The starting design was an antibody Fv directed at the core-binding domain of the tyrosine recombinase XerC from Lactobacillus delbrueckii subsp. bulgaricus. Every structure and every effect on binding described here was computed by a predictive model, not measured.

Target: MTLEEQFLSYLKNERSYSPKTVLAYQKDLAAAKKFWQENGGFPGWDQISRRDLEIYLLATGQKLASSTLSRKLSSLKSFYRFLT

Starting design: VH: EVQLVESGGGLVQPGGSLRLSCAASGFTVSSSYMNWVRQAPGKGLEWVGEIYLFGLKSTTHYAESVKGRFTISRDDSKNSLYLQMNSLKTEDTAVYYCARENEAKVANPASGKLPDPWGQGTTVTVSS VL: DIVMTQTPLSLSVTPGQPASISCKSSQSLLNLLGDNDLNWVLQKPGQSPQRLIYEASNRVSGVPDRFSGSGSGTDFTLKISRVEAEDVGVYYCMQSYIYYTFGQGTKLEIK

Co-folded model of the target and the binder:
């Protein structure tokens, strides 16, 4: 299982998150990964630096409402908390 | 073994040009956040500029004091960083360092505890 | 541009005594991830600079635990609980929030 799949399974099965929330988190992770794949390469989730994450959030935040950016921040923080 | 070695410093007259080089070993410059920092004689540290890869094109930023006169570039085939300095002024006299930013991995915050690699510096003197 | 202001600019300390250096930024260094992009850098005589503290309070590997950083937002402090001879040099705070900016430096000497 990928790290994304492990996390989404954790949210669904251990934390009992709603299907809507799990899907939103899945889309947020996919968007971040796609951004790095298209902008210098995706080195693996364990190799993303704090600086890489700041760059993604700043770039994507220019196009988003503040509430949507806040949700993306929450999903990424939750994912990285799960990985550590 | 991570190493950075600056070269290309020297004596130059005001209005002249000089190109500094920074040869890297032990890591790939093109996948790193790279910086130039300078220190005038008897003075503090001053950031000069940065370069990093974002997409297929390099992104550069410069301190206001050098913007329009200095250009940072890299040569991936030589794993090297360059600082092209034009329209040099006496105020540009300094030791110039290249450095790699060592950023914490989000998945492993302890990884940010590693020392940043810095070069030994190369001296540029701008005087008539 | 973010301006970094250090106080004091010079500090002369008896060995074994504490030292404290203040750094103020012209704007908040608290990033979107909730971390402060404030670093402390030491340049020992004749050497290249070396980072001691990152994210305001985290020590780089090999830095003695007598060094501690604190603060958030715009106000930051580096403390050395007991100054030793090897601690002499110039200390800089450095913001890494948007590009880099150094403070003026604080020269630490033993008296």
């Amino acid at each position: 299982m990928t790290l994304e799949e492990q996390f989404l399974s954790y949210l669904k099965n251990e934390r009992s998150y709603s299907p809507k929330t799990v899907l939103a988190y899945q889309k947020d992770l996919a968007a971040a990964k796609k951004f790095w794949q298209e902008n210098g390469g995706f080195p693996g989730w364990d190799q993303i630096s704090r600086r890489d994450l700041e760059i993604y959030l700043l770039a994507t935040g220019q196009k988003l409402a503040s509430s949507t950016l806040s949700r993306k921040l929450s999903s990424l923080k939750s994912f990285y908390r799960f990985l550590t | 073994e991570v190493q950075l070695v600056e070269s290309g410093g020297g004596l130059v007259q005001p209005g002249g040009s000089l190109r500094l080089s920074c040869a890297a070993s032990g890591f790939t410059v093109s996948s790193s956040y790279m910086n130039w920092v300078r220190q005038a004689p008897g003075k503090g540290l001053e950031w000069v500029g940065e370069i990093y890869l974002f997409g297929l094109k390099s992104t550069t930023h410069y301190a206001e004091s050098v913007k329009g006169r200095f250009t940072i570039s890299r040569d991936d085939s030589k794993n090297s960083l360059y600082l092209q300095m034009n329209s040099l002024k006496t105020e540009d006299t300094a030791v110039y360092y290249c450095a790699r930013e060592n950023e914490a991995k989000v998945a492993n915050p302890a990884s940010g505890k590693l020392p940043d690699p810095w070069g030994q510096g190369t001296t540029v003197t701008v005087s008539s | 541009d973010i301006v970094m202001t250090q106080t004091p600019l010079s500090l002369s300390v008896t060995p074994g005594q504490p030292a404290s250096i203040s750094c103020k930024s012209s704007q908040s260094l608290l990033n979107l991830l909730g971390d402060n992009d404030l670093n402390w850098v030491l340049q020992k005589p004749g050497q290249s600079p070396q980072r001691l503290i990152y994210e305001a309070s985290n020590r780089v590997s090999g830095v003695p635990d007598r060094f501690s950083g604190s603060g958030s937002g715009t106000d930051f402090t580096l403390k050395i609980s007991r100054v030793e001879a090897e601690d002499v040099g110039v200390y800089y705070c450095m913001q890494s929030y948007i590009y880099y900016t150094f403070g003026q430096g604080t020269k630490l000497e033993i008296k």

Binder residues are marked HC (heavy chain) or LC (light chain), and unmarked residues belong to the target. Numbering runs sequentially along each chain and follows no antibody scheme.

The Fv sat over two neighbouring helical arginines. Arg50 formed salt bridges with LC Asp37 and LC Glu55, and Arg51 with HC Glu50 and HC Glu101. CDR-H3 hydrogen-bonded backbone to backbone with Ile48 and Arg50 and placed HC Val106 against Leu53 and Tyr80. On the flanks, CDR-H2 covered Phe35, Asn39 and Ile55, while CDR-L1 lay along Leu53, Glu54 and Leu58.

## Mutant 1: LC 33

LC leucine 33, which rested on Leu53 and Glu54 from CDR-L1, was changed to phenylalanine. The modelled interaction got weaker, and the starting design remained the working design. The ring could not be placed reliably, so contacts offered no explanation.

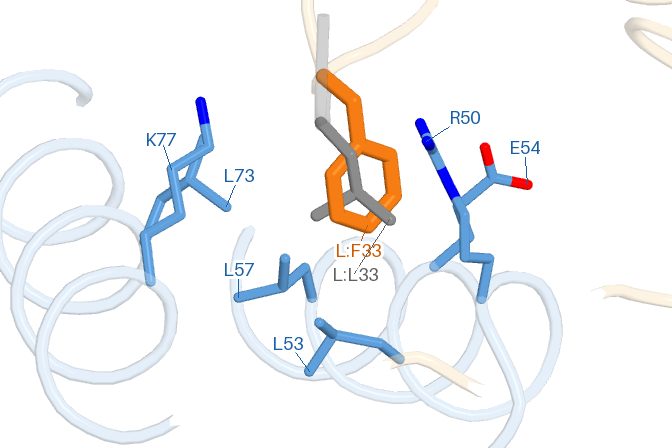
LC leucine 33 to phenylalanine, with the old side chain gray, the new one orange, and target residues including Leu53 and Glu54 blue. Dashes in these pictures mark polar contacts in a single prediction; the description keeps to bonds found in a majority of the models.

## Mutant 2: LC 31

In the same loop, LC asparagine 31, a hydrogen-bond partner of Glu54, was changed to tyrosine. This was predicted to be harmless, but was not kept. The tyrosine bonded to the backbone of Arg50 and Glu54 and touched Leu53, which LC Leu33 released, so gains and losses may have cancelled.

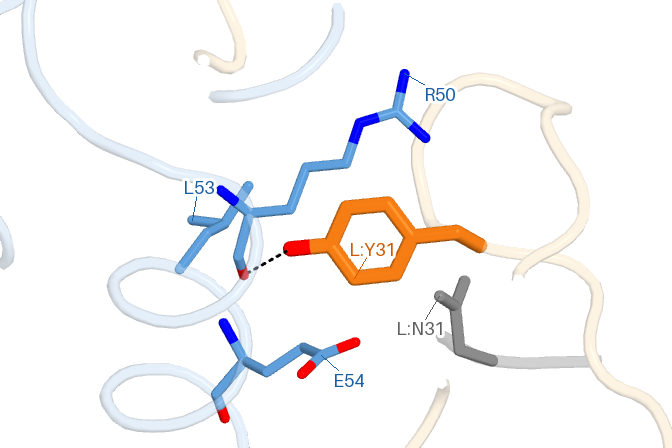
LC asparagine 31 to tyrosine beside Arg50, Leu53 and Glu54.

## Mutant 3: HC 55

HC glycine 55 to tyrosine altered a CDR-H2 residue that bonded backbone to backbone with Asn39. The calculation had no real preference, and glycine stayed. The tyrosine still bonded to Asn39, and HC Leu56 gained contacts nearby, but extra packing on this edge apparently added little.

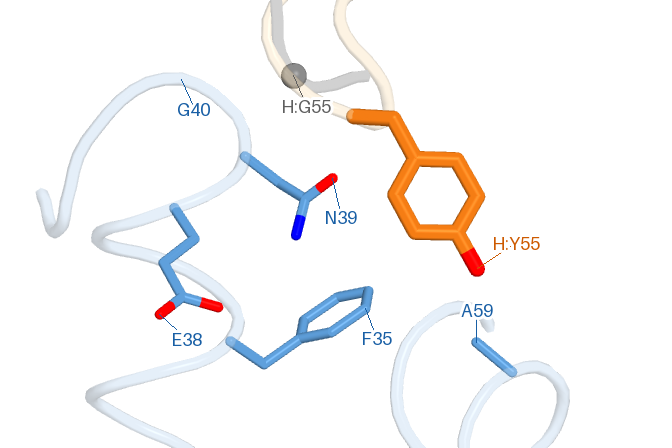
HC glycine 55 to tyrosine near Glu38, Asn39 and Gly40.

## Mutant 4: HC 101, LC 55

HC glutamate 101 to aspartate and LC glutamate 55 to tyrosine altered salt-bridge partners of Arg51 and Arg50, respectively. The modelled interaction held about level, and neither was adopted. The shorter acid still reached Arg51, while the tyrosine lay against Arg50, its packing perhaps offsetting the lost charge pair.

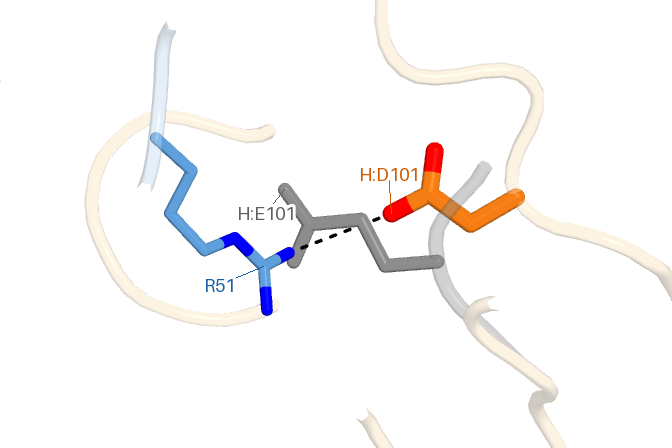
HC glutamate 101 to aspartate beside Arg51.

## Mutant 5: HC 52

HC tyrosine 52, which leaned on Ile55 from CDR-H2, was changed to arginine. The modelled interaction got much stronger, and this became the working design. Arginine also rested on Ile55, and the only gain, HC Tyr33 packing against Asp52, hardly explained so large an effect. A flexible, positive side chain may have suited the surroundings of acidic Asp52.

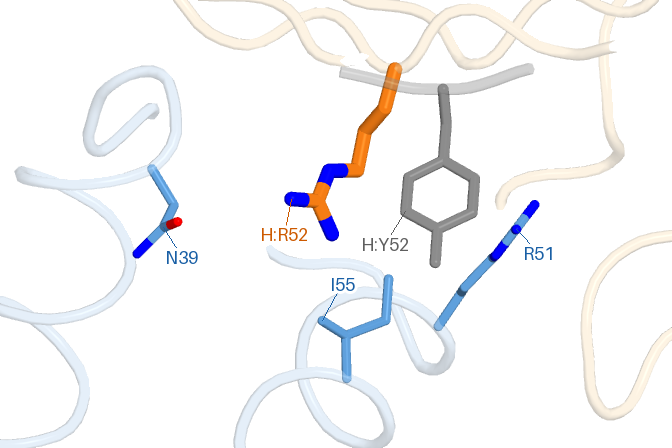
HC tyrosine 52 to arginine with Asn39, Arg51 and Ile55.

## Mutant 6: HC 52 and 101

HC arginine 52 to phenylalanine was paired with HC glutamate 101 to tyrosine. The arginine had touched Ile55, and the glutamate had bridged to Arg51. The pair was disfavored by the calculation and dropped. Phenylalanine lay against Arg51, while tyrosine found no lasting partner. Losing either charge could have been responsible.

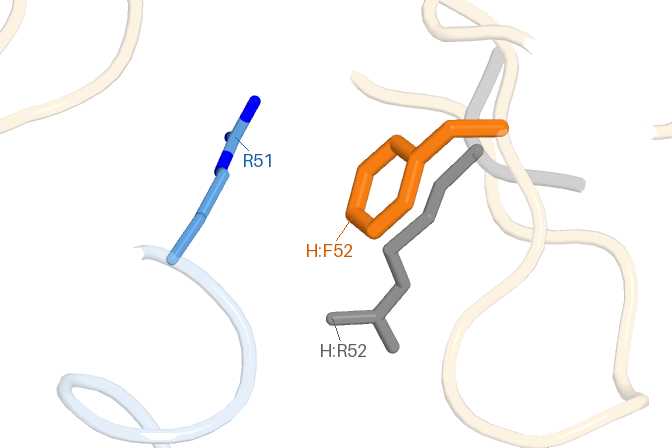
HC arginine 52 to phenylalanine near Arg51, with the old binder overlaid on the new pose.

## Mutant 7: HC 33 and 101

HC tyrosine 33 to aspartate removed a CDR-H1 ring that touched Arg51 and Ile55 and bonded to Asp52, while HC glutamate 101 to methionine removed a salt bridge to Arg51. Together they were predicted to be harmless, though not retained. Neither new residue held a contact, but HC Arg52 formed a salt bridge with Asp52, which may have compensated.

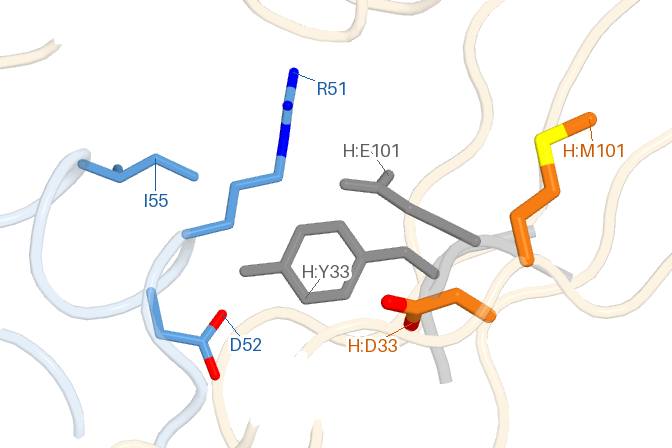
HC tyrosine 33 to aspartate and HC glutamate 101 to methionine around Arg51, Asp52 and Ile55.

## Mutant 8: HC 33 and 55

HC tyrosine 33 to aspartate, again removing the ring beside Asp52, came with HC glycine 55 to asparagine, at a backbone bond to Gly40. The calculation strongly disfavored this mutant, and it was discarded. Neither residue had a dependable position. Since the aspartate had been tolerated in mutant 7, the asparagine or the combination was the likelier cause.

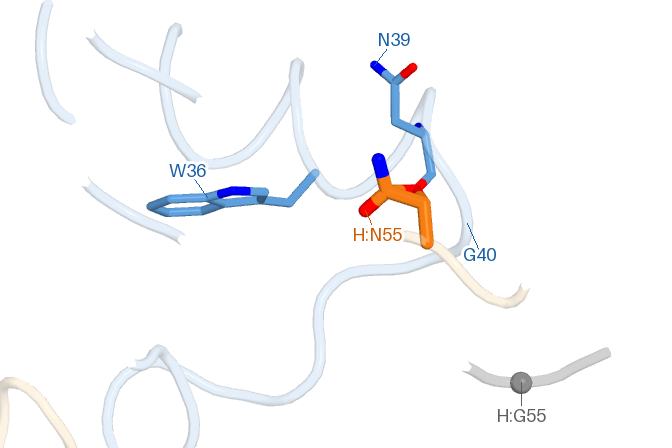
HC glycine 55 to asparagine near Trp36, Asn39 and Gly40, with the old binder overlaid on the new pose.

## Mutant 9: HC 33 and 57, LC 32

The changes were HC tyrosine 33 to asparagine beside Asp52, HC lysine 57 to histidine beside Glu38 and Asn39, and LC leucine 32 to tyrosine on Leu57 and Leu58. The modelled interaction became far weaker, so none was kept. Histidine bonded to Gly40 and the new tyrosine reached Glu54 and Leu69, but asparagine held nothing. HC Glu50 lost its bridge to Arg51 and HC Arg52 approached that like charge, yet both shifts had been tolerated in mutant 7, leaving the cause unclear.

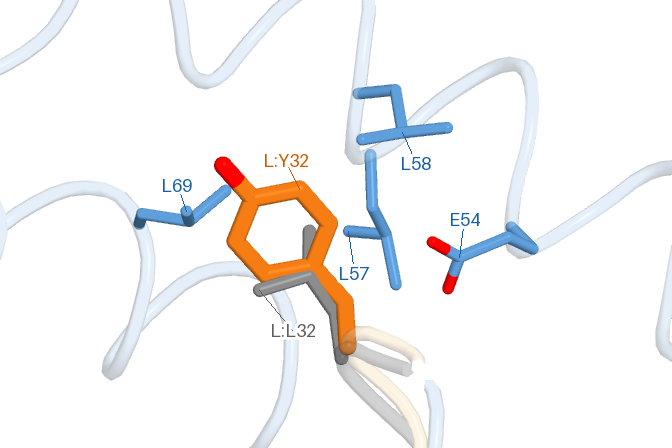
LC leucine 32 to tyrosine with Glu54, Leu57, Leu58 and Leu69.

## Mutant 10: HC 104 and 105

In CDR-H3, HC alanine 104 to glutamine accompanied HC lysine 105 to phenylalanine. Alanine had bonded to the Arg50 backbone, and lysine had lain over Gln47 and Ser49. Predicted to be harmful, the pair was set aside. Those contacts survived and glutamine added a bond to Arg50, but the heavy chain lost contacts with Ile55 and Gly40. The larger residues may have shifted the overall fit.

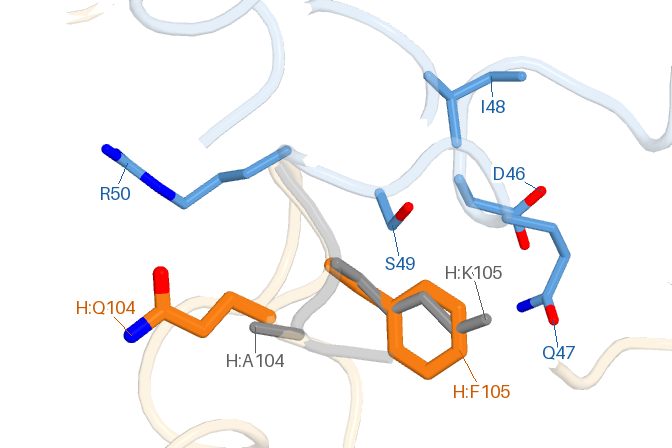
HC alanine 104 to glutamine and HC lysine 105 to phenylalanine along Asp46 to Arg50.

## Mutant 11: HC 54

HC phenylalanine 54, set against Gly40, Pro43 and Asp52, was changed to glutamine. Predicted binding scarcely moved, and phenylalanine stayed. Glutamine only grazed Asn39 and Gly40, suggesting that this CDR-H2 ring mattered less than its contacts implied.

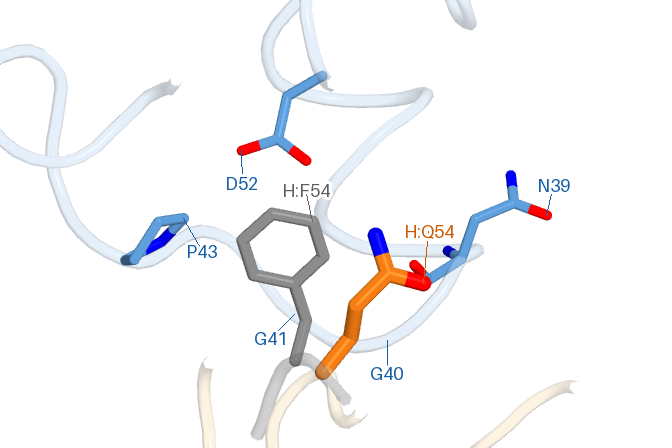
HC phenylalanine 54 to glutamine near Asn39, Gly40, Pro43 and Asp52.

## Mutant 12: LC 32

LC leucine 32 to phenylalanine enlarged the side chain on Leu57 and Leu58. The calculation treated it as neutral, and it was not carried forward. The ring kept both contacts and reached Leu69, so this hydrophobic patch seemed to accept extra bulk without rewarding it.

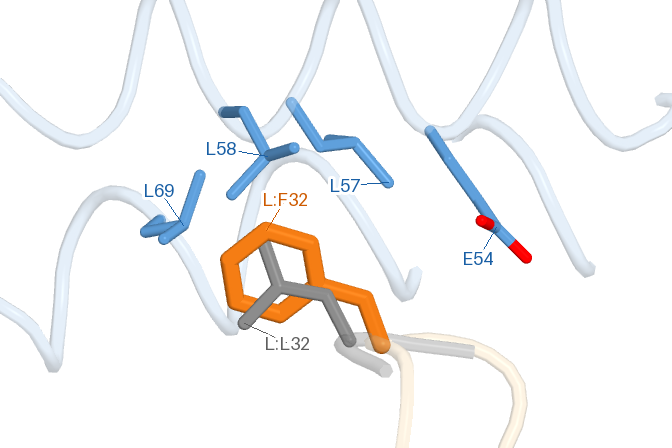
LC leucine 32 to phenylalanine with Leu57, Leu58 and Leu69.

## Mutant 13: HC 57, LC 33

HC lysine 57, touching Glu38 and Asn39, was changed to arginine, and LC leucine 33, on Arg50 and Leu53, to phenylalanine. The combination was predicted to be very harmful and was dropped. Neither side chain could be located with confidence. The echo of mutant 1 pointed toward the phenylalanine, possibly too bulky for its site.

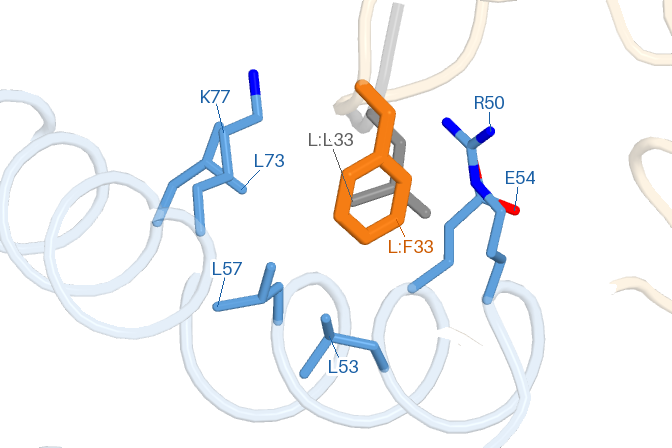
LC leucine 33 to phenylalanine near Arg50, Leu53, Glu54 and Leu57.

## Mutant 14: HC 108, LC 31 and 97

This mutant combined HC asparagine 108 to aspartate, LC asparagine 31 to threonine and LC tyrosine 97 to leucine. The first site, in CDR-H3, had no stable contact, the second rested on Glu54, and the third brushed Glu54 from CDR-L3. The calculation favored the set, and all three entered the working design. Their contacts were essentially unchanged, while HC Tyr33 and HC Arg52 eased off Ile55. The contacts did not explain the gain, and no single change could be credited.

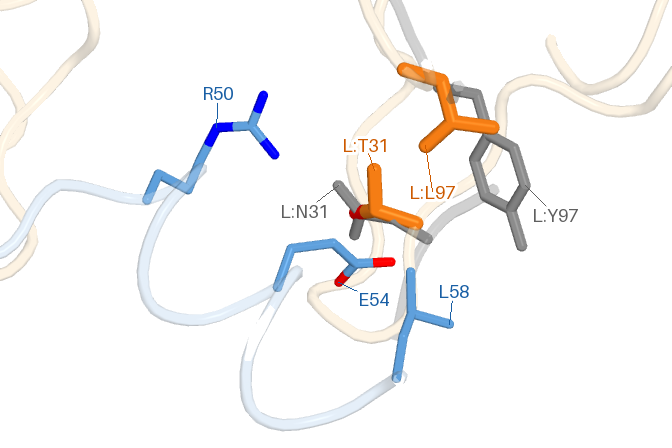
LC asparagine 31 to threonine and LC tyrosine 97 to leucine with Arg50, Glu54 and Leu58.

## Mutant 15: HC 57, LC 35

HC lysine 57, now on Gly40, was changed to arginine, and LC aspartate 35, salt-bridged to Arg50, to lysine. The modelled interaction was about as strong as before, and the working design stood. The new arginine made no lasting contact, while the lysine still lay against Arg50. Other light-chain acids around Arg50 probably made this one bridge dispensable.

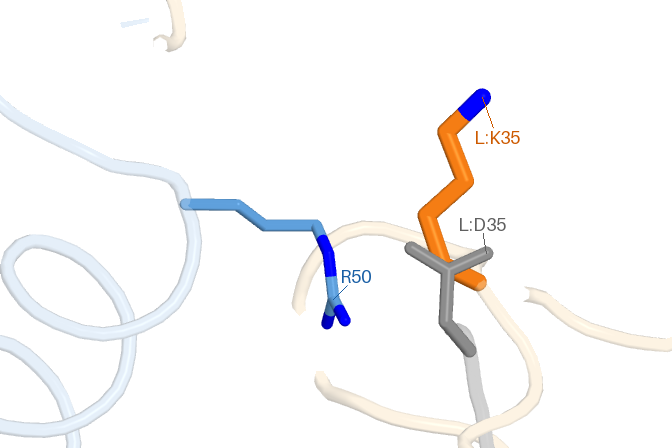
LC aspartate 35 to lysine beside Arg50.

## Mutant 16: HC 107, LC 31

HC alanine 107, against Tyr80, was changed to leucine, and LC threonine 31, against Glu54, back to asparagine. A weaker modelled interaction ruled the pair out. Leucine reached Asp46 and Leu83 as well, and asparagine stayed on Glu54, but LC Leu33 lost Leu53. Either added bulk in CDR-H3 or the missing threonine might have accounted for the decline.

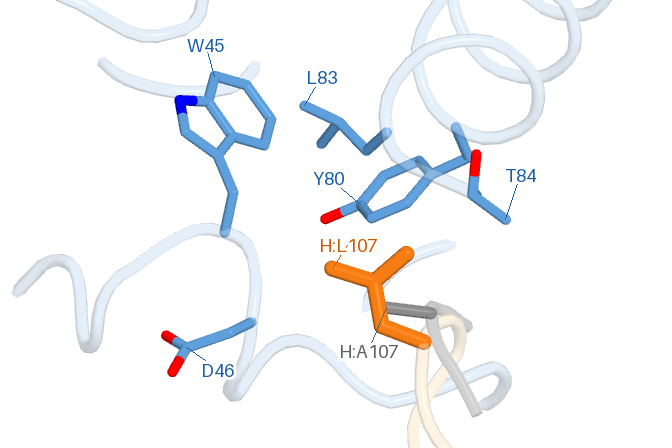
HC alanine 107 to leucine near Asp46, Tyr80 and Leu83.

## Mutant 17: HC 52

HC arginine 52, by now only skimming Ile55, was changed back to tyrosine. The reversal was predicted to be harmful, and arginine stayed. Tyrosine restored packing on Ile55, while contacts with Gly40 and Glu54 slipped elsewhere. As in mutant 5, charge or flexibility seemed to count for more here than covering Ile55.

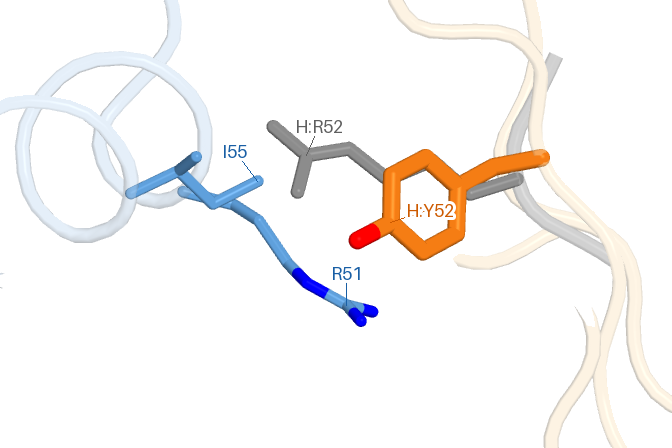
HC arginine 52 to tyrosine near Arg51 and Ile55, with the old binder overlaid on the new pose.

## Mutant 18: HC 106, LC 100

HC valine 106 to leucine came with LC tyrosine 100 to arginine. Valine had nestled among Ile48, Ser49, Leu53 and Tyr80, whereas the CDR-L3 tyrosine had no regular partner. The modelled interaction got stronger, and both joined the working design. Leucine kept those contacts, including the backbone bond to Ile48, and added Arg50. The new arginine sat near the like charge of Arg51, so fuller packing by leucine was the more plausible reason, although neither change was tested alone.

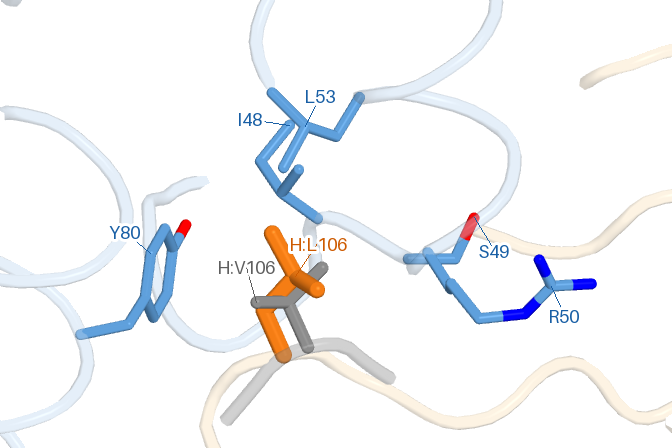
HC valine 106 to leucine among Ile48, Ser49, Arg50, Leu53 and Tyr80.

## Mutant 19: LC 31, 37 and 100

LC threonine 31 to glutamine, LC aspartate 37 to phenylalanine and LC arginine 100 to glutamine were made together. The old residues had, respectively, touched Glu54, bridged to Arg50 and lain near Arg51. The calculation heavily disfavored the set, and it was not kept. LC Gln31 stayed on Glu54, LC Gln100 held no contact, and the ring lay on Arg51 and Glu54. Arg50 lost its bridges to both LC Asp37 and HC Glu103, suggesting that disruption of its acidic surroundings was costly.

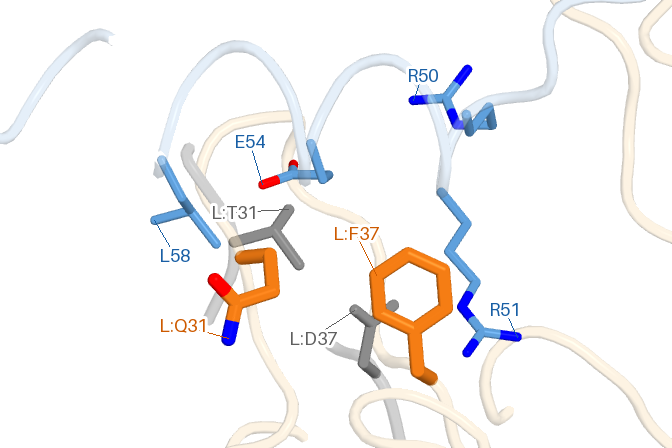
LC aspartate 37 to phenylalanine and LC threonine 31 to glutamine with Arg50, Arg51 and Glu54.

## The final design

Mutant 18 was the best overall, with a confidently modelled interface and a predicted interaction far stronger than at the start. It carried HC tyrosine 52 to arginine, HC valine 106 to leucine, HC asparagine 108 to aspartate, LC asparagine 31 to threonine, LC tyrosine 97 to leucine and LC tyrosine 100 to arginine.

Final design: VH: EVQLVESGGGLVQPGGSLRLSCAASGFTVSSSYMNWVRQAPGKGLEWVGEIRLFGLKSTTHYAESVKGRFTISRDDSKNSLYLQMNSLKTEDTAVYYCARENEAKLADPASGKLPDPWGQGTTVTVSS VL: DIVMTQTPLSLSVTPGQPASISCKSSQSLLTLLGDNDLNWVLQKPGQSPQRLIYEASNRVSGVPDRFSGSGSGTDFTLKISRVEAEDVGVYYCMQSLIYRTFGQGTKLEIK

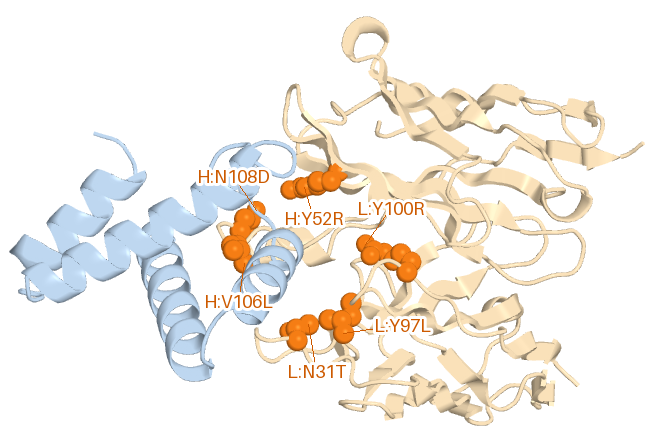
The final complex, with the target pale blue, the binder pale orange and side chains that differ from the start as orange spheres.

## What the predictions favored

The favored designs met the target's two arginines with acids: LC Asp35, LC Asp37, LC Glu55 and HC Glu103 around Arg50, and HC Glu50 at Arg51. They kept the CDR-H3 backbone bonds to Ile48 and Arg50, with an aliphatic side chain at HC 106 against Leu53 and Tyr80. Leucines at LC 32 and LC 33 covered Leu53, Leu57 and Leu58, and HC Tyr33 bonded to Asp52. The clearest single preference was for arginine over tyrosine at HC 52, despite its sparse contacts.

The predictions argued against aromatic rings at HC 52 and phenylalanine at LC 33. Less certainly, because the changes came in groups, they discouraged replacing LC Asp37, adding bulk at HC 104, 105 or 107, and shrinking HC Tyr33 while also altering CDR-H2. Larger rings at LC 31, LC 32 and HC 55 added contacts but, on their own, brought no predicted benefit.